Side-chain replacements in a nanobody directed at a TIGR01244 family phosphatase

The surface covered by the binder was a patch of loops and helices on the TIGR01244 family phosphatase of Parahaliea mediterranea. The binder was a nanobody, numbered sequentially along its chain. All structures were predicted, and every statement about binding came from computed assessment of their interfaces, not from measurement.

Target sequence: MNIVELAPGVGASEQIDPRDMPAIAAAGYKVVLNNRPDGEVPGQPGSAEIAAAAAAHGLEYRYLPVTAMNFPGAALADVAAAFDGDGPVLAYCRSGTRSTNLWVVSRPAGERADARERARQLGYDLSMADRLLAGH

Starting nanobody: QVQLQESGGGLVQAGGSLRLSCKASGIIFSLYLVTWYRQAPGKERELVALIYIDGTTKTVDSVKGRFTISRDNVQNTVYLEMNNLKPEDTAVYYCNAIEQYDFRSYWGQGTQVTVSS

Here is the predicted structure of the unmutated complex.
Amino acid sequence: MNIVELAPGVGASEQIDPRDMPAIAAAGYKVVLNNRPDGEVPGQPGSAEIAAAAAAHGLEYRYLPVTAMNFPGAALADVAAAFDGDGPVLAYCRSGTRSTNLWVVSRPAGERADARERARQLGYDLSMADRLLAGH
Amino acid sequence: QVQLQESGGGLVQAGGSLRLSCKASGIIFSLYLVTWYRQAPGKERELVALIYIDGTTKTVDSVKGRFTISRDNVQNTVYLEMNNLKPEDTAVYYCNAIEQYDFRSYWGQGTQVTVSS
Repeated sequence: MNIVELAPGVGASEQIDPRDMPAIAAAGYKVVLNNRPDGEVPGQPGSAEIAAAAAAHGLEYRYLPVTAMNFPGAALADVAAAFDGDGPVLAYCRSGTRSTNLWVVSRPAGERADARERARQLGYDLSMADRLLAGH
Repeated sequence: QVQLQESGGGLVQAGGSLRLSCKASGIIFSLYLVTWYRQAPGKERELVALIYIDGTTKTVDSVKGRFTISRDNVQNTVYLEMNNLKPEDTAVYYCNAIEQYDFRSYWGQGTQVTVSS
């Protein structure tokens, strides 16, 4: 499991496993945000399985699944609330890219340029965020 | 190695028609959101039309009713049918593909469309 810090208290990661929860909790995260729809590949840990593991370690679990078909998948205010809520958030999808694009688009308008540049420097492809912010 | 190759551009008189093609290799277009963009000299690149994985399409108002995007998954190709062309449609046209799950994106090198009055 490789966690990339997007901002203080906001991490992005590839797919996590229930056995990662002790390390996630020890790293100080309080919220696990799952941006990966169930059933993308065989053997993928499902939302219910990750939610149970998060609860067993005292972590809040949120499920906001997205693909290119429905990005951003919820109202931007709700996406922002998931990232800006009750403590440090680890967001994940398959590679962290969907979660990172969600984080960028959910930033207040005055902070988006910095968030976008931070995510670009970390190596993320932001084409989907750019498309949404251009009105599409 | 992934490649998107645009073709079908050229010089055309106002009122004319062109059909652009974007053929992909190294990826399966049926798994991608595919978008046509254009960029005129001195202007920002702008979205023109897109086709979702399920075949649903969108076009921008400035070309609505004149441009149609379509996909042939067997040929691994996306088309832009451009009718009633106007001088303001003059631009380099780019094909872009975004993978449904990882948002990994690819760009073609572009094809020039020039509409003379």

Each mutant was made from, and compared with, the working design, the highest-ranked nanobody up to that point.

(1) The replacement p.Leu50Tyr altered a CDR2 residue that only grazed target Arg131. Swapping in tyrosine was predicted to give a stronger binder, and this mutant became the working design. Tyr50 packed against Arg131, while binder Leu47 lost contact with target Arg131 and His136. The aromatic ring probably offered the arginine a broader surface.

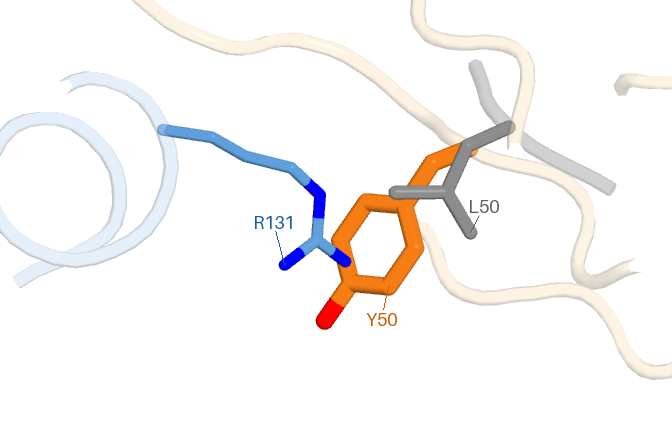
Replacement p.Leu50Tyr beside target Arg131, with the old side chain gray, the new one orange and the target blue. In every panel, a dashed line is a polar contact in that particular model; only those that persist from model to model count as bonds in the text.

(2) This mutant combined p.Leu33Glu, p.Tyr50Gln and p.Gln100Ile. Leu33 in CDR1 had touched target Met128 and Arg131, Tyr50 had touched Arg131, and Gln100 in CDR3 had shared a backbone hydrogen bond with target Ala68. Together the replacements strongly disfavored predicted binding. No reliable complex emerged; lost packing around Arg131 was one possible cause.

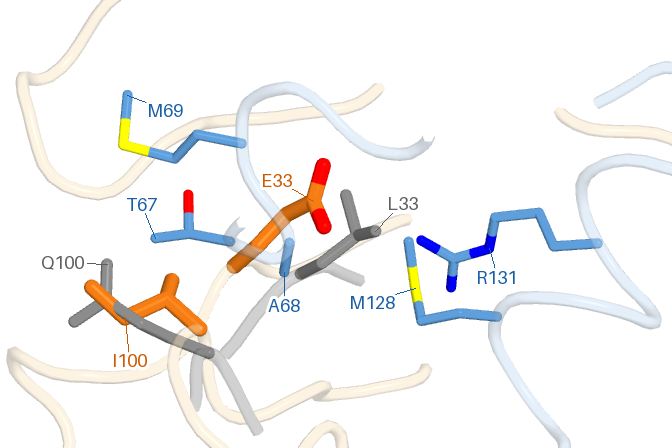
Replacements p.Leu33Glu and p.Gln100Ile with target Thr67, Ala68, Met69, Met128 and Arg131.

(3) In p.Leu31Arg, p.Tyr50Leu and p.Tyr101Thr, the first position lacked a steady contact and the second lay against target Arg131. Tyr101 in CDR3 had packed on target Glu40, Thr67 and Arg98, with a backbone hydrogen bond to the last. The combination sharply reduced predicted binding and left the pose uncertain. Threonine may have been too short to cover that patch, although it was not tested alone.

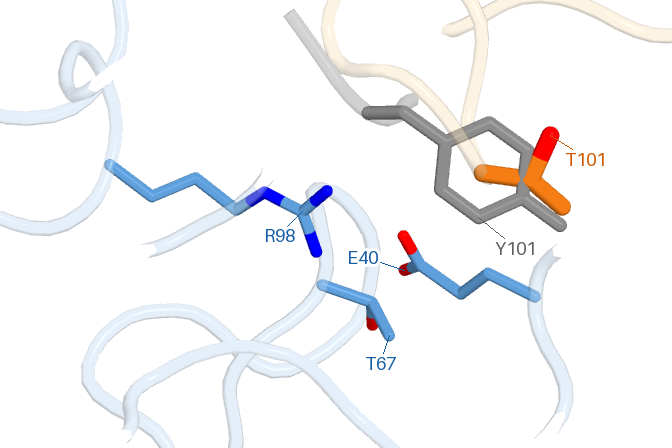
Replacement p.Tyr101Thr with target Glu40, Thr67 and Arg98.

(4) The next mutant carried p.Tyr50Leu, p.Lys58Arg and p.Gln100Asn. Tyr50 had contacted target Arg131, Lys58 nothing steadily, and Gln100 the backbone of target Ala68. It showed better predicted binding and became the working design. Asn100 kept the backbone bond and added hydrogen bonds to the main chain of target Ala68 and Met69, which its shorter amide plausibly suited. Leu50 brushed Arg131 and Arg58 brushed target His136. Elsewhere in the binder, Thr35 bonded to Arg131, Leu47 regained His136, and Leu33 left target Met128. No single replacement could be credited.

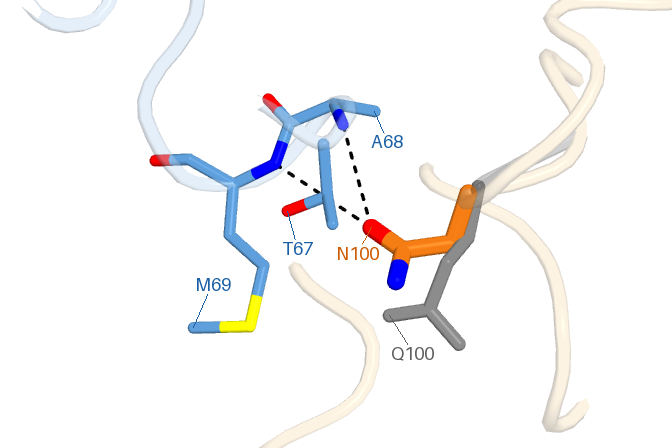
Replacement p.Gln100Asn with target Thr67, Ala68 and Met69.

(5) The replacement p.Asp102Glu lengthened the CDR3 residue that formed a salt bridge with target Arg94. Owing to it, the complex was predicted to weaken. The bridge survived, and hydrogen bonds appeared from Glu102 to target Ser95 and from binder Asn100 to target Thr67, but binder Thr35 lost its bond to target Arg131. The longer side chain may have shifted the fit.

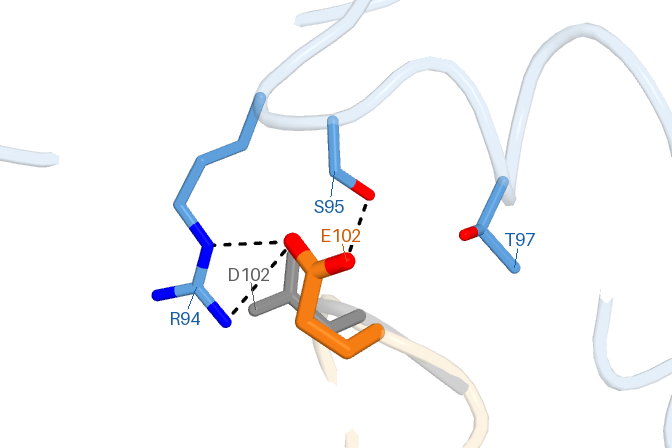
Replacement p.Asp102Glu with target Arg94, Ser95 and Thr97.

(6) The pair p.Leu50Pro and p.Ile98Leu changed a marginal contact with target Arg131 and a CDR3 residue resting on target Ser127 and Met128. Swapping them in was predicted to leave an about equally good binder, and they were not retained. Both positions kept their contacts, while binder Tyr52 and Asp102 gained hydrogen bonds to target Arg131 and Ser95, respectively. Leucine apparently supplied the same nonpolar bulk as isoleucine.

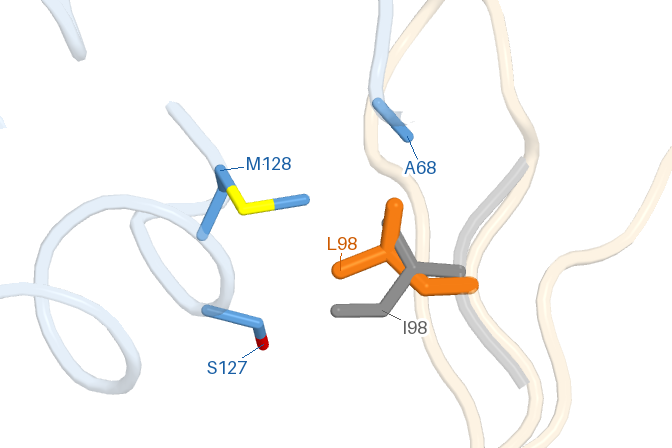
Replacement p.Ile98Leu with target Ala68, Ser127 and Met128.

(7) Here p.Leu33Phe, p.Tyr52Ser and p.Tyr101His replaced residues lying, respectively, on target Ala68, on Met69, and across Glu40, Thr67 and Arg98. These changes strongly disfavored modelled binding, and no dependable pose was found. Crowding at position 33 or the loss of either tyrosine could have been responsible.

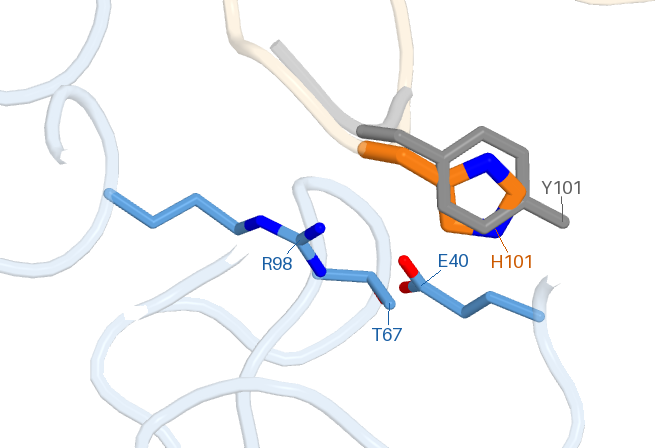
Replacement p.Tyr101His with target Glu40, Thr67 and Arg98.

(8) With p.Leu33Gln and p.Leu50Tyr, the mutant replaced one leucine touching target Ala68 and another grazing target Arg131. The pair boosted predicted binding and was carried into the working design. Gln33 hydrogen-bonded to both the Ala68 backbone and Arg131, and Tyr50 again packed on Arg131, while binder Leu47 lost target His136. The amide probably helped by linking a target loop and helix, but tyrosine had already helped alone in mutant 1.

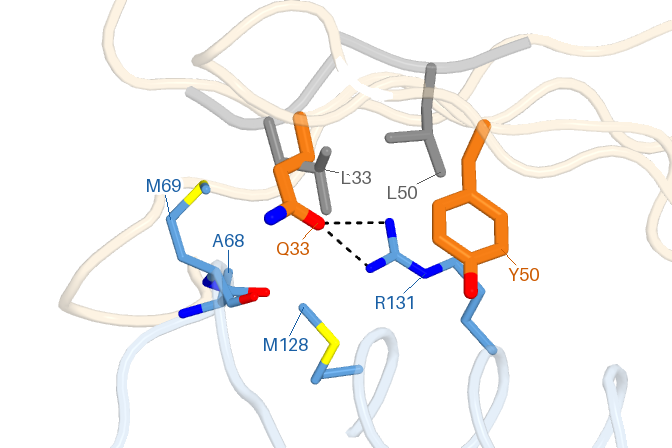
Replacements p.Leu33Gln and p.Leu50Tyr with target Ala68, Met69, Met128 and Arg131.

(9) The replacements p.Gln33Leu and p.Asn100Asp removed amides that bonded to target Ala68 and Arg131, and to the Ala68 and Met69 backbone, respectively. This mutant showed much poorer predicted binding. Leu33 packed on Ala68, Met128 and Arg131 without hydrogen bonds, and binder Thr35 lost Arg131. Asp100 kept the backbone bonds and touched target Thr67. The thinner polar network, or the cost of partly burying a charge, may have explained the decline.

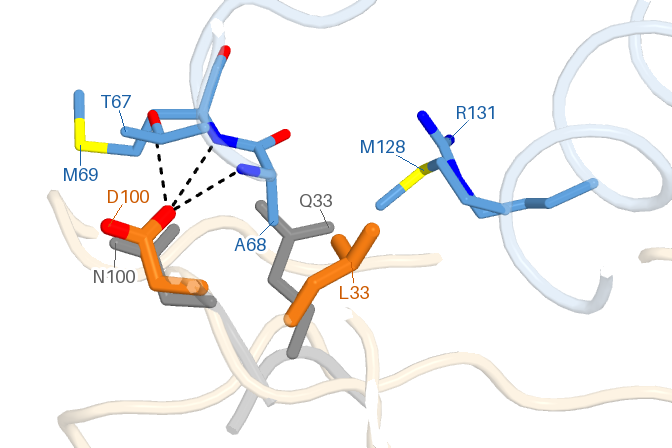
Replacements p.Asn100Asp and p.Gln33Leu with target Thr67, Ala68, Met69, Met128 and Arg131.

(10) In p.Tyr50Arg and p.Phe103Thr, the tyrosine had faced target Arg131, and the CDR3 phenylalanine had nestled among target Thr67, Ala68, Phe71, Arg98, Asn101 and Met128. Owing to the pair, the predicted complex weakened greatly and had no settled pose. Threonine probably underfilled this pocket, and Arg50 may have repelled Arg131.

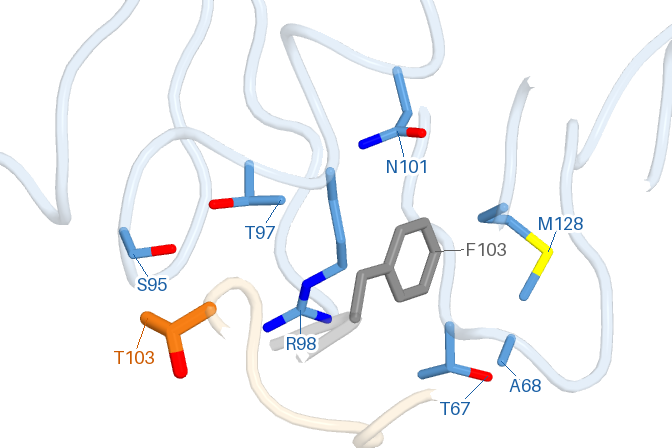
Replacement p.Phe103Thr, overlaid on the earlier design's pose, with target Thr67, Ala68, Ser95, Thr97, Arg98, Asn101 and Met128.

(11) The single replacement p.Ile98Thr altered the residue packed on target Ser127 and Met128. Swapping in threonine was predicted to give a far weaker binder. Thr98 kept only Met128. Binder Gln33 lost its hydrogen bonds to target Ala68 and Arg131, and Thr35 its bond to Arg131, although Leu47 regained target His136. Given the apparent tolerance of leucine, nonpolar bulk here probably supported the neighboring bonds.

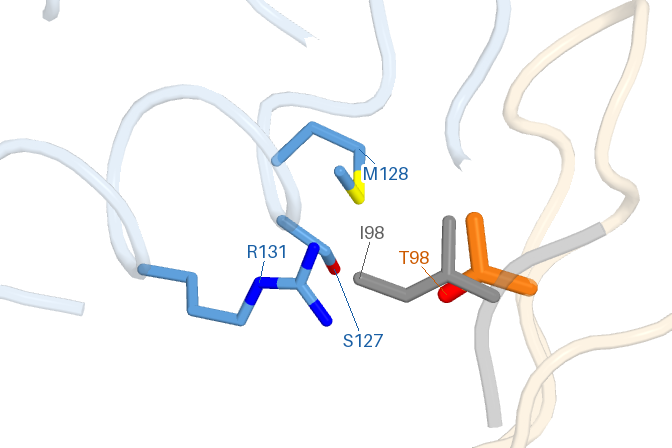
Replacement p.Ile98Thr with target Ser127, Met128 and Arg131.

(12) This mutant joined p.Phe103Asp, at the pocket beside target Met128, with p.Ser105Met, at a CDR3 serine hydrogen-bonded to target Asp125 and Ser127. The pair heavily disfavored predicted binding and yielded no credible pose. A charge in the pocket and the loss of the hydroxyl were both plausible causes.

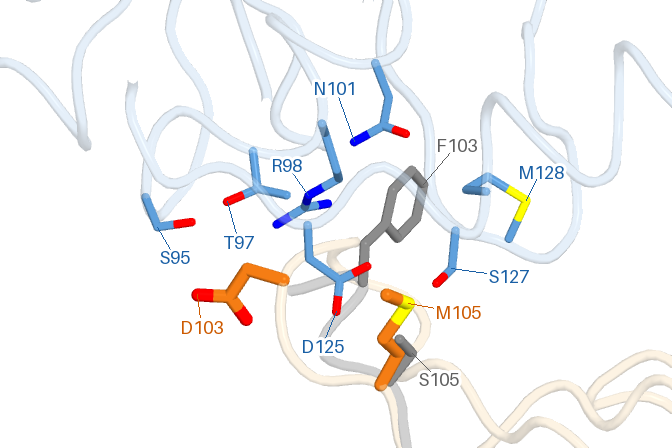
Replacements p.Phe103Asp and p.Ser105Met, overlaid on the earlier design's pose, with target Ser95, Thr97, Arg98, Asn101, Asp125, Ser127 and Met128.

(13) The replacements p.Tyr52Asp and p.Ser105Thr changed a CDR2 ring on target Met69 and the serine bonded to target Asp125 and Ser127. Their effect was to reduce predicted binding greatly, leaving the placement unresolved. Aspartate seemed a poor partner for methionine, although the added methyl group of threonine might also have interfered.

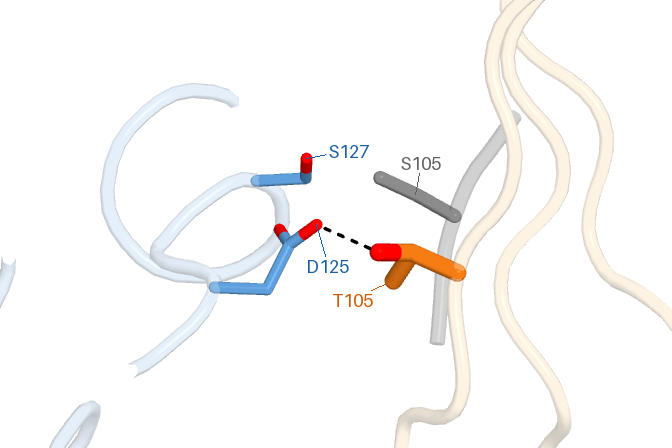
Replacement p.Ser105Thr with target Asp125 and Ser127.

(14) Within CDR3, p.Ile98Val, p.Asp102Asn and p.Phe103Ile altered the packing on target Ser127 and Met128, the salt bridge to target Arg94, and the pocket residue. The mutant showed far poorer predicted binding, without a trustworthy pose. It had shrunk two nonpolar side chains and removed a charge, and any of these might have mattered.

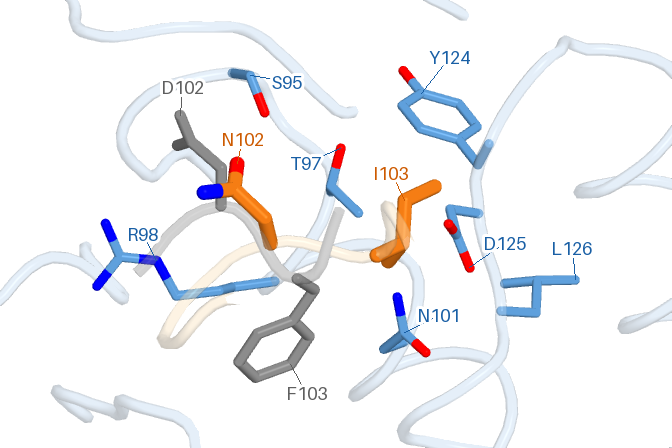
Replacements p.Phe103Ile and p.Asp102Asn, overlaid on the earlier design's pose, with target Ser95, Thr97, Arg98, Asn101, Tyr124, Asp125 and Leu126.

(15) Under p.Tyr50Phe, p.Tyr101Val and p.Arg104Leu, the outgoing residues had, respectively, packed on target Arg131, covered Glu40 and Thr67 while bonding to Arg98, and skimmed Asp125. Owing to these changes, the complex was predicted to weaken severely, and its geometry was uncertain. As in mutants 3 and 7, loss of Tyr101 was a likely but unisolated cause.

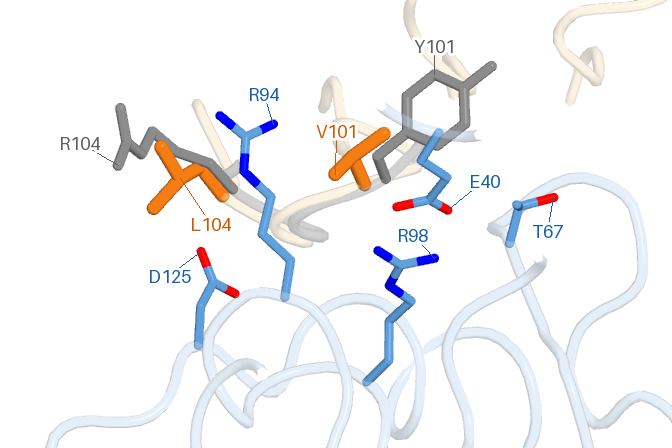
Replacements p.Tyr101Val and p.Arg104Leu, overlaid on the earlier design's pose, with target Glu40, Thr67, Arg94, Arg98 and Asp125.

The best design was mutant 8, carrying p.Leu33Gln, p.Leu50Tyr, p.Lys58Arg and p.Gln100Asn. Its interface was confidently modelled, and its predicted binding was far better than that of the starting nanobody.

Final nanobody: QVQLQESGGGLVQAGGSLRLSCKASGIIFSLYQVTWYRQAPGKERELVAYIYIDGTTRTVDSVKGRFTISRDNVQNTVYLEMNNLKPEDTAVYYCNAIENYDFRSYWGQGTQVTVSS

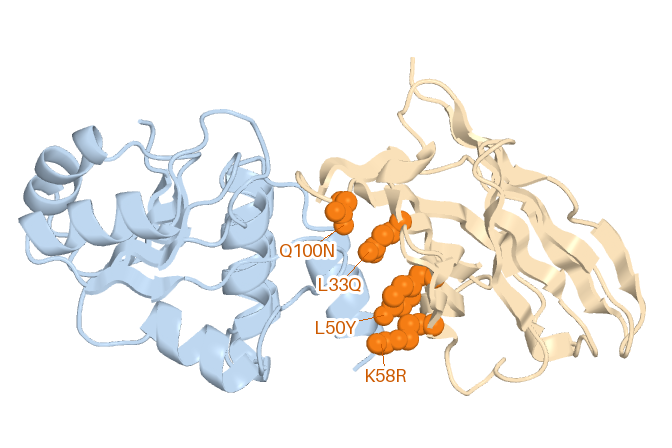
The whole final complex, with the target pale blue, the binder pale orange and side chains differing from the start as orange spheres.

Overall, the predictions favored surrounding target Arg131 with a tyrosine at binder position 50 and hydrogen-bonding partners at 33 and 35. They favored neutral amides, Gln33 and Asn100, against the backbone of target Ala68 and Met69, isoleucine or leucine at 98 over target Met128, and aspartate at 102 opposite target Arg94. They also supported keeping binder Phe103 in its pocket, Tyr101 over target Glu40 and Thr67, Tyr52 on target Met69 and Ser105 at target Asp125 and Ser127, although these four were only ever changed alongside other residues. The changes to avoid, by these predictions, were a small polar residue at 98, a longer acid at 102 and, less certainly, loss of the aromatic side chains that covered the target.